Mutating a nanobody against a Streptomyces tetratricopeptide repeat protein

The target was a tetratricopeptide repeat protein from an unclassified Streptomyces.

Target sequence, possibly a single domain: TARNSLASSYRQAGRTREAITIEERVVADRERLLGGEHPHTLTARANLATSYWQAGRTEESIDLLEQVAADTERLLGGDHPSTLTARHNLATSYQQAGRTEESIDL

Starting nanobody, numbered sequentially along the chain: QVQLVESVGGLVQPGDSLRLSCAASGPEFSKNSMAWFRQVPGKEREFVSHITSEGRTSYADSVEGRFTISRDSAKRTVYLQMNTLAPEDTAAYYCAAYNIGFFPPLFWEEYESWGQGTLVTVSS

Predicted structure:
Amino acid sequence: TARNSLASSYRQAGRTREAITIEERVVADRERLLGGEHPHTLTARANLATSYWQAGRTEESIDLLEQVAADTERLLGGDHPSTLTARHNLATSYQQAGRTEESIDL
Amino acid sequence: QVQLVESVGGLVQPGDSLRLSCAASGPEFSKNSMAWFRQVPGKEREFVSHITSEGRTSYADSVEGRFTISRDSAKRTVYLQMNTLAPEDTAAYYCAAYNIGFFPPLFWEEYESWGQGTLVTVSS
């Protein structure tokens, strides 16, 4: 929680590199200690995906969002609010990435 | 952190409409994602709707098509327009905020600021 608050503060300040450094450590620690399907691990991955996105690392962000949506559905079910949020975030990422790719073809 | 104050809720009849507002004070309202949650005693807070700082919205299945979330940056206010209310919509409604992030949080526990809640009762 303290590490998550610090990372969030770095994102708020536009310091996404520092946020990512913290969040990668949190993800690794939570995967090791709690497992990949634990809610706290899912939260850490979602936060990291947000920071990757804001840093322009869109493919890394999308990869994490796909994992999070699948794992959240498996843990909580398809109509759980957290699953719906995870799916919405993933859909948004595809739309934004597709618009960028369409622009390149011109 | 922002401070959040919900409007007064009310007692309404099935089929009625009600609009809730959530006034924010403090820094950087325009950069926060905002959400509405609701809670029936003895149950966990339930997601209702959220709106990102860019204006993207989403809704729980149980309210989609009936409820609309919106924001007004000039008034530093988020609204929840609730149409076609039914007894199952009876709950305490809470406004919540999360600071800067392109994607809203997955879990209600990640929201950083909360209003005090306002009761909406739809008679049976």

All the structures and binding outcomes below were computed, and none was measured.

The first candidate carried F102H/P104F/L106I/E110D, all in CDR3. F102 had touched target W53, Q54 and T92, and P104 target N89. L106 had lain against target A46, T85 and A86, and E110 against target T43. The set was predicted to strengthen binding and became the incumbent, the design on which further mutations were made. H102 stayed on target W53, F104 reached target H88, I106 added packing with target V68 and S82, and D110 hydrogen-bonded to target T43. Broader hydrophobic contact probably helped, though this comparison could not credit any one mutation.

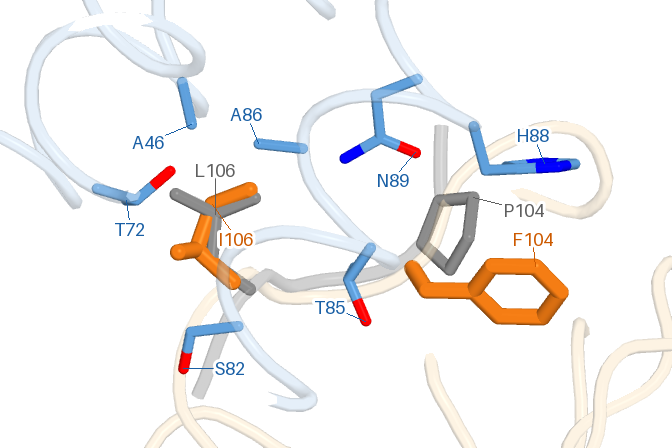
L106I and P104F, with old side chains gray, new ones orange, and target residues including T85, A86 and H88 blue. Only one of the repeated predictions is pictured each time, with dashes for its possible hydrogen bonds; the description keeps to bonds found in a majority of the models.

Next came P105G/D110Q in CDR3, where P105 had only grazed target T85 and D110 had bonded to target T43. This was a predicted gain, and both mutations were carried forward. G105 made little contact, but Q110 hydrogen-bonded to target N47, binder Y98 bonded to target T50, and binder I100 met target Q54. Glutamine's reach, glycine's flexibility or both may have let the loop settle more closely.

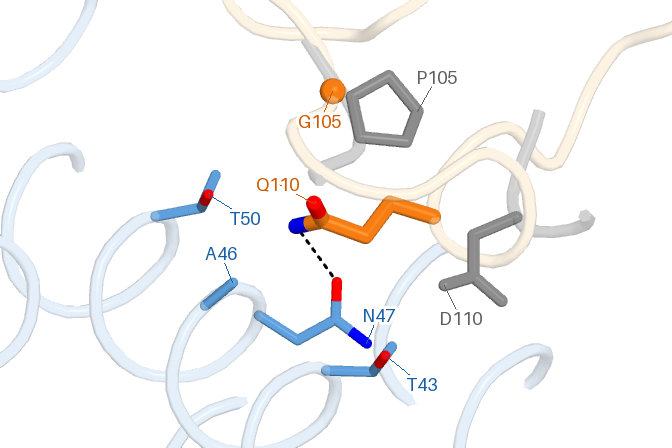
D110Q and P105G with target T43, A46, N47 and T50.

R56Y/F104M/F107S/E112D changed one CDR2 residue and three in CDR3. R56 had skimmed target T92 and Q95, F104 had rested on target T85 and H88, and E112 on target S8. F107 had spanned target L42, T43, A46, V68, T72 and S82. The combination was expected to hurt badly and was dropped. Y56 reached target H88, M104 kept its predecessor's contacts, and D112 bonded to target S8 and Q12, but S107 merely brushed target T43. Stripping the ring from that broad patch was the likeliest cause.

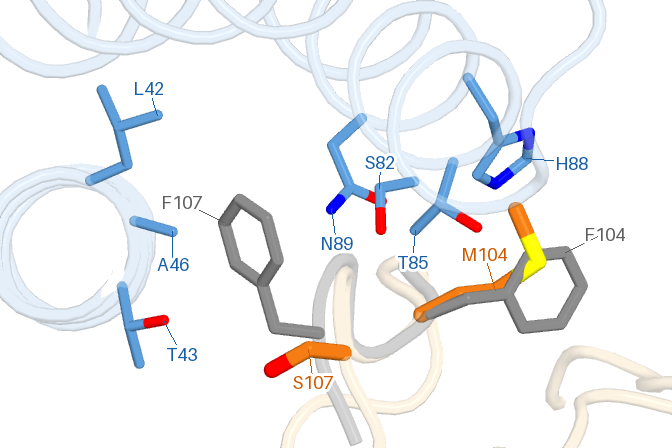
F107S and F104M with target L42, T43, A46, S82 and H88.

R56K/F104G/F107Y/E109S revisited the lightly engaged R56 and the same two packed rings, along with CDR3 residue E109, which had grazed target T43. A large loss was predicted, so the incumbent stayed. The complex could not be modelled reliably, leaving no contacts to interpret. Removing the side chain at binder 104 or burying a hydroxyl at 107 could each have been costly.

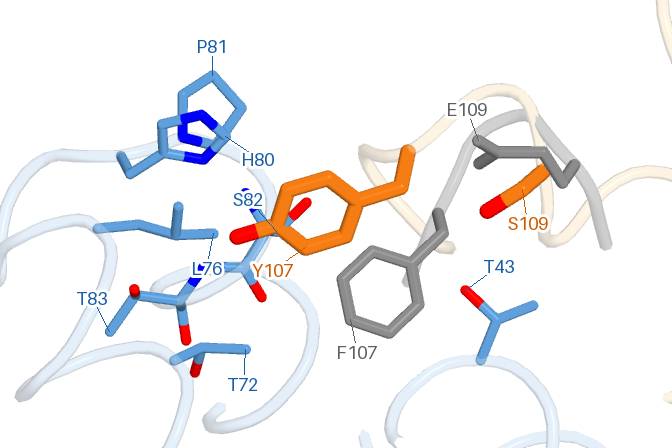
F107Y and E109S overlaid on the incumbent's pose, with target T43, T72, L76 and S82.

T52R replaced a CDR2 threonine that had scarcely touched target H88. It was predicted to weaken binding greatly and was set aside. No dependable pose emerged. A long, charged arginine may not have fitted there, but no contacts were available to confirm that.

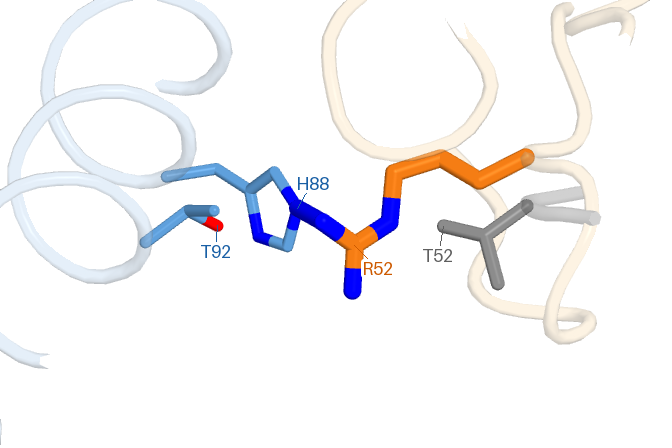
T52R with target H88 and T92.

H50N/R56V/H102L/I106Y spanned CDR2 and CDR3. H50 had leaned on target T85, R56 had skimmed target T92 and Q95, and H102 had hydrogen-bonded to target H88 and Q96. I106 had sat among target V68, S82, T85 and A86. The predicted loss was large, and none was kept. N50 loosened from target T85, V56 met target H88, and L102 lost the bond to target Q96. Y106 added target A46 and N89, while binder F107 came off target A46, V68 and T72. The bulky tyrosine may have gained its contacts at its neighbour's expense.

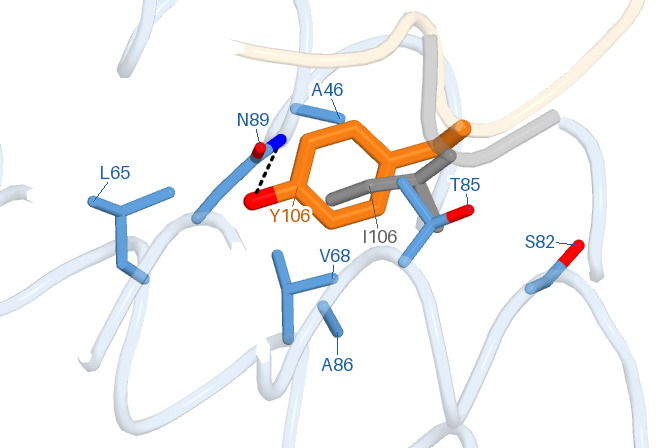
I106Y with target A46, V68, T85, A86 and N89.

Y98F/N99D/I106H/F107I lay wholly in CDR3. Y98 had bonded to target T50, N99 had hovered by target R11, Q12, T50 and Q54, and I106 and F107 had shared the patch around target V68 and S82. These mutations were expected to hurt severely and were discarded. Without a trustworthy pose the cause remained open, although the set removed a bonding hydroxyl and altered both hydrophobic anchors.

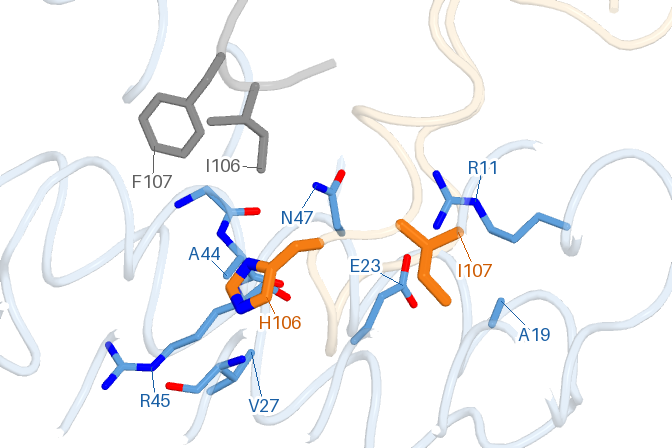
I106H and F107I overlaid on the incumbent's pose, with target E23, T43, A44 and N47.

I106L restored the starting CDR3 leucine where isoleucine had contacted target V68, S82, T85 and A86. The swap was predicted to weaken binding sharply, so isoleucine stayed. L106 touched target A46 but missed V68, binder F107 lost both of those residues, and binder H102 lost its backbone bond to target H88. Since the two side chains are isomers, shape was the likely issue: isoleucine branches nearer the backbone, which apparently suited this hollow and helped seat the adjacent ring.

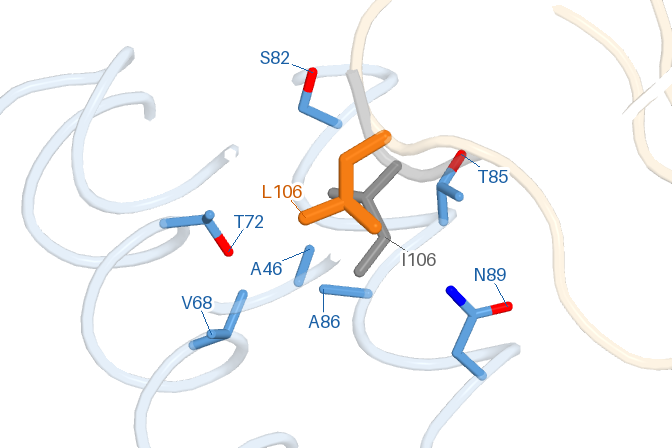
I106L with target A46, V68, S82, T85 and A86.

F104L exchanged the CDR3 residue that had covered target T85 and H88 and made a backbone hydrogen bond to target N89. Predicted binding was essentially unchanged, and the incumbent kept F104. Leucine preserved all those contacts, and binder N99 picked up a bond to target S8. An aromatic ring therefore seemed dispensable here.

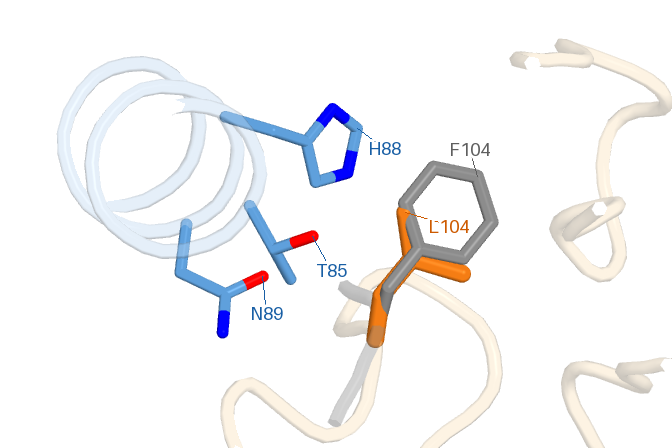
F104L with target T85, H88 and N89.

With Y98I, the change fell on the CDR3 tyrosine bonded to target T50. It was expected to hurt and was not adopted. I98 found no stable partner, binder I100 left target Q54, and binder H102 lost its bond to target H88. New contacts elsewhere, with target Q12, Q54 and S93, apparently did not make up for these.

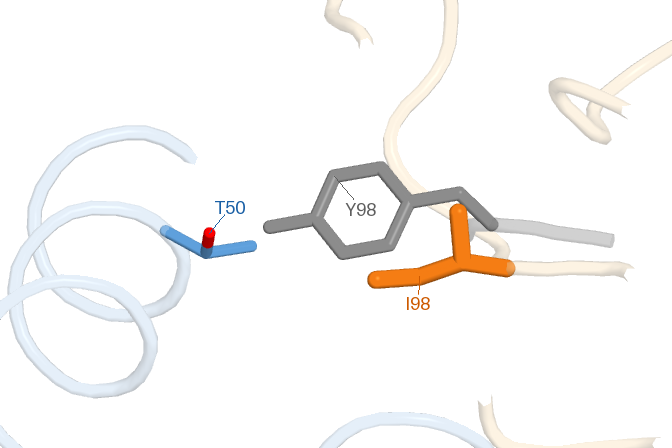
I98 and the original tyrosine, showing Y98I beside target T50.

I100Y/F103Y put tyrosines into CDR3, where I100 had met target T50 and Q54, and F103 target W53, N89 and T92. The result was a large predicted loss, and the incumbent stood. The binder's placement became uncertain. Extra bulk at 100 or a buried hydroxyl at 103 might have been responsible.

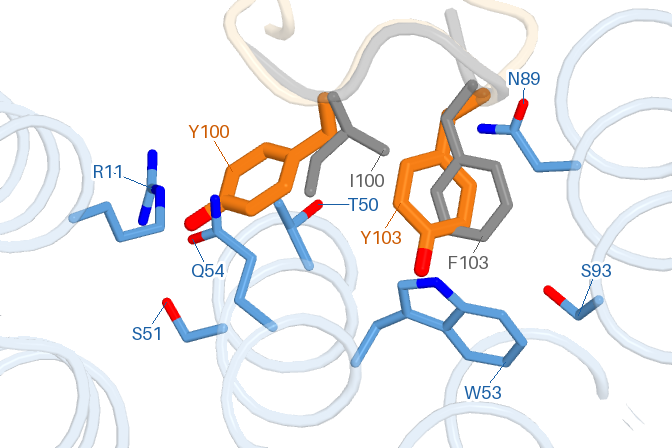
F103Y and I100Y overlaid on the incumbent's pose, with target T50, W53, Q54 and N89.

I106W returned to the CDR3 isoleucine nestled against target V68, S82, T85 and A86. Binding was predicted to weaken drastically, and the mutation was rejected. There was no reliable pose, but tryptophan was plausibly too large for a site that distinguished even leucine from isoleucine.

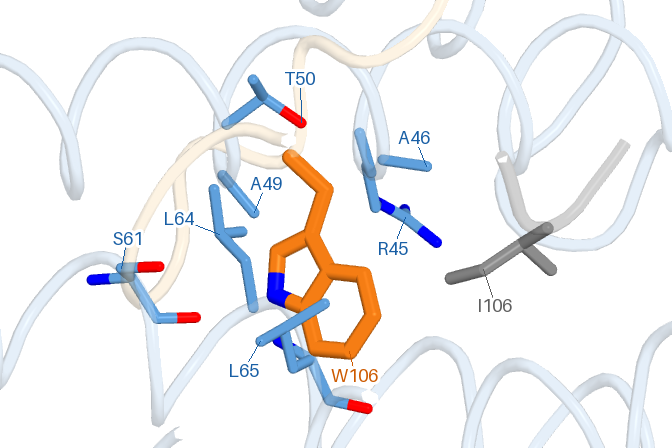
I106W overlaid on the incumbent's pose, with target A46, A49, L64 and L65.

Q110N shortened by one carbon the CDR3 side chain bonded to target N47. This was expected to hurt greatly, so glutamine remained. No convincing complex was obtained. Asparagine may have fallen short of target N47, though reach alone was an incomplete explanation, since the equally short aspartate had earlier bonded to target T43.

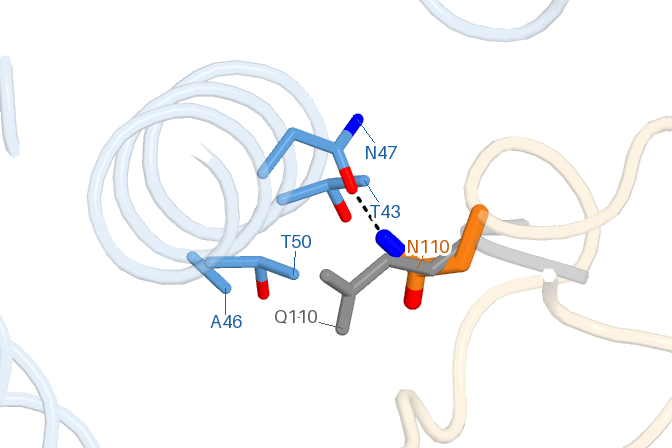
Q110N with target T43, A46, N47 and T50.

N99R changed a CDR3 asparagine that had only brushed target R11, Q12, T50 and Q54. It was predicted to strengthen binding and gave the new incumbent. R99 lay against target R11, T50 and Q54 and hydrogen-bonded to Q54. Binder F103 gained target S93, while binder F107 lost target V68. The longer side chain's contacts seemingly outweighed having its positive charge close to that of target R11.

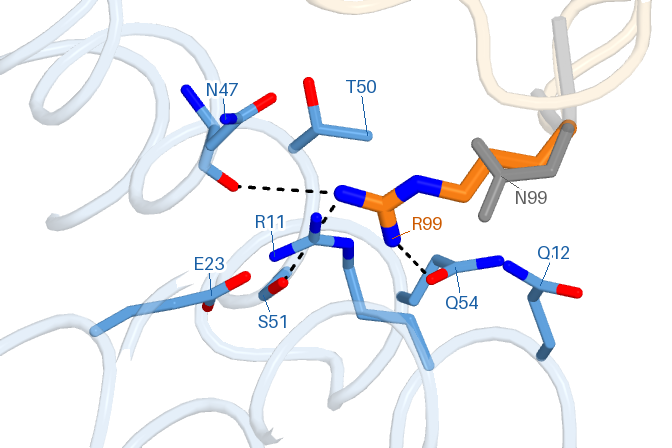
N99R with target R11, Q12, E23, T50 and Q54.

H102G/G105P altered CDR3 where H102 had touched target T92 and Q96 and made a backbone bond to target H88, and G105 had grazed target T85. A large predicted loss followed, and neither was retained. G102 only skimmed target T92, and P105 added no contact. Binder F103 traded target T92 for T50 and L65, and binder R99 and Q110 lost some packing. Removing the histidine, stiffening the loop with proline or both could have accounted for it.

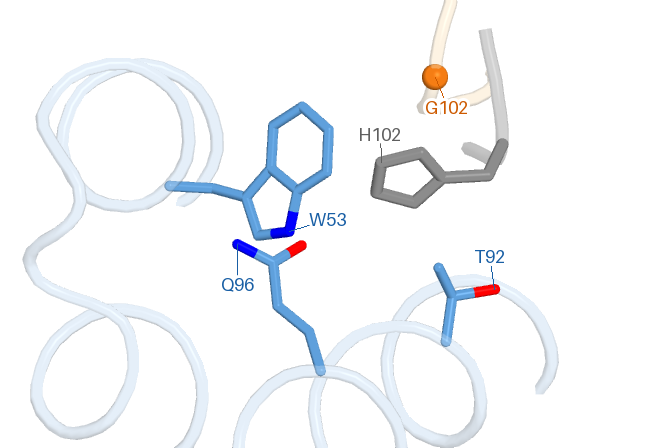
H102G with target W53, T92 and Q96.

G105Y/F107L replaced the same CDR3 glycine beside target T85, plus the ring lying across target L42, T43, A46, T72 and S82. The pair was expected to hurt heavily and was left out. With no credible pose, crowding at binder 105 could not be separated from poorer filling at 107.

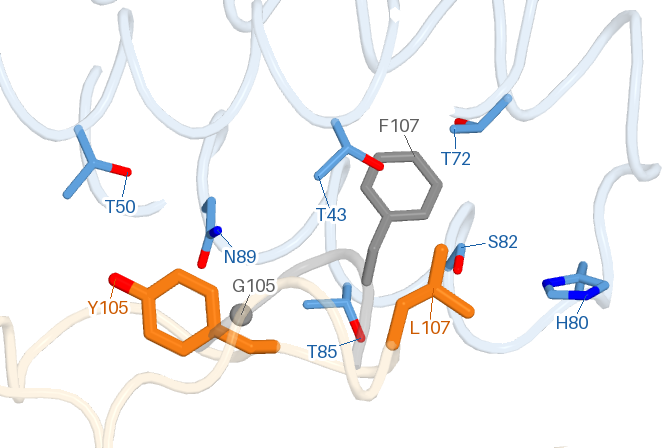
F107L and G105Y overlaid on the incumbent's pose, with target T43, T72, S82 and T85.

The best design overall was the N99R candidate, carrying N99R/F102H/P104F/P105G/L106I/E110Q relative to the start. Together these were predicted to strengthen binding greatly, and the interface was modelled with confidence.

Final sequence: QVQLVESVGGLVQPGDSLRLSCAASGPEFSKNSMAWFRQVPGKEREFVSHITSEGRTSYADSVEGRFTISRDSAKRTVYLQMNTLAPEDTAAYYCAAYRIGHFFGIFWEQYESWGQGTLVTVSS

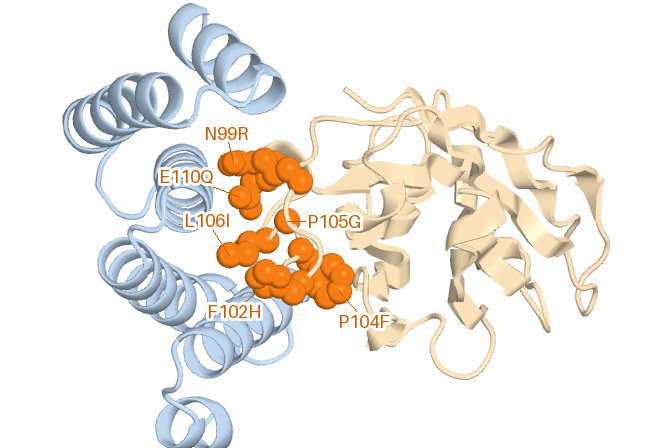
The whole final complex, with the target pale blue, the binder pale orange and side chains that differ from the start as orange spheres.

Against this target, the predictions favored a CDR3 that laid closely fitting hydrophobic side chains across the helices. Binder 106 favored isoleucine, against target V68, T85 and A86. Phenylalanine at binder 107 covered the patch around target L42 and T72, and another at 103 met target W53 and N89, although neither was mutated alone. Binder 104 accepted phenylalanine or leucine beside target H88.

Around that core, the predictions favored long, hydrogen-bonding binder side chains: Y98 for target T50, R99 for target Q54 and Q110 for target N47. Binder H102 and G105 had support only from combined mutations. The changes to avoid were leucine or tryptophan at binder 106, asparagine at 110, isoleucine at 98, arginine at 52 and, less certainly, any replacement of F107.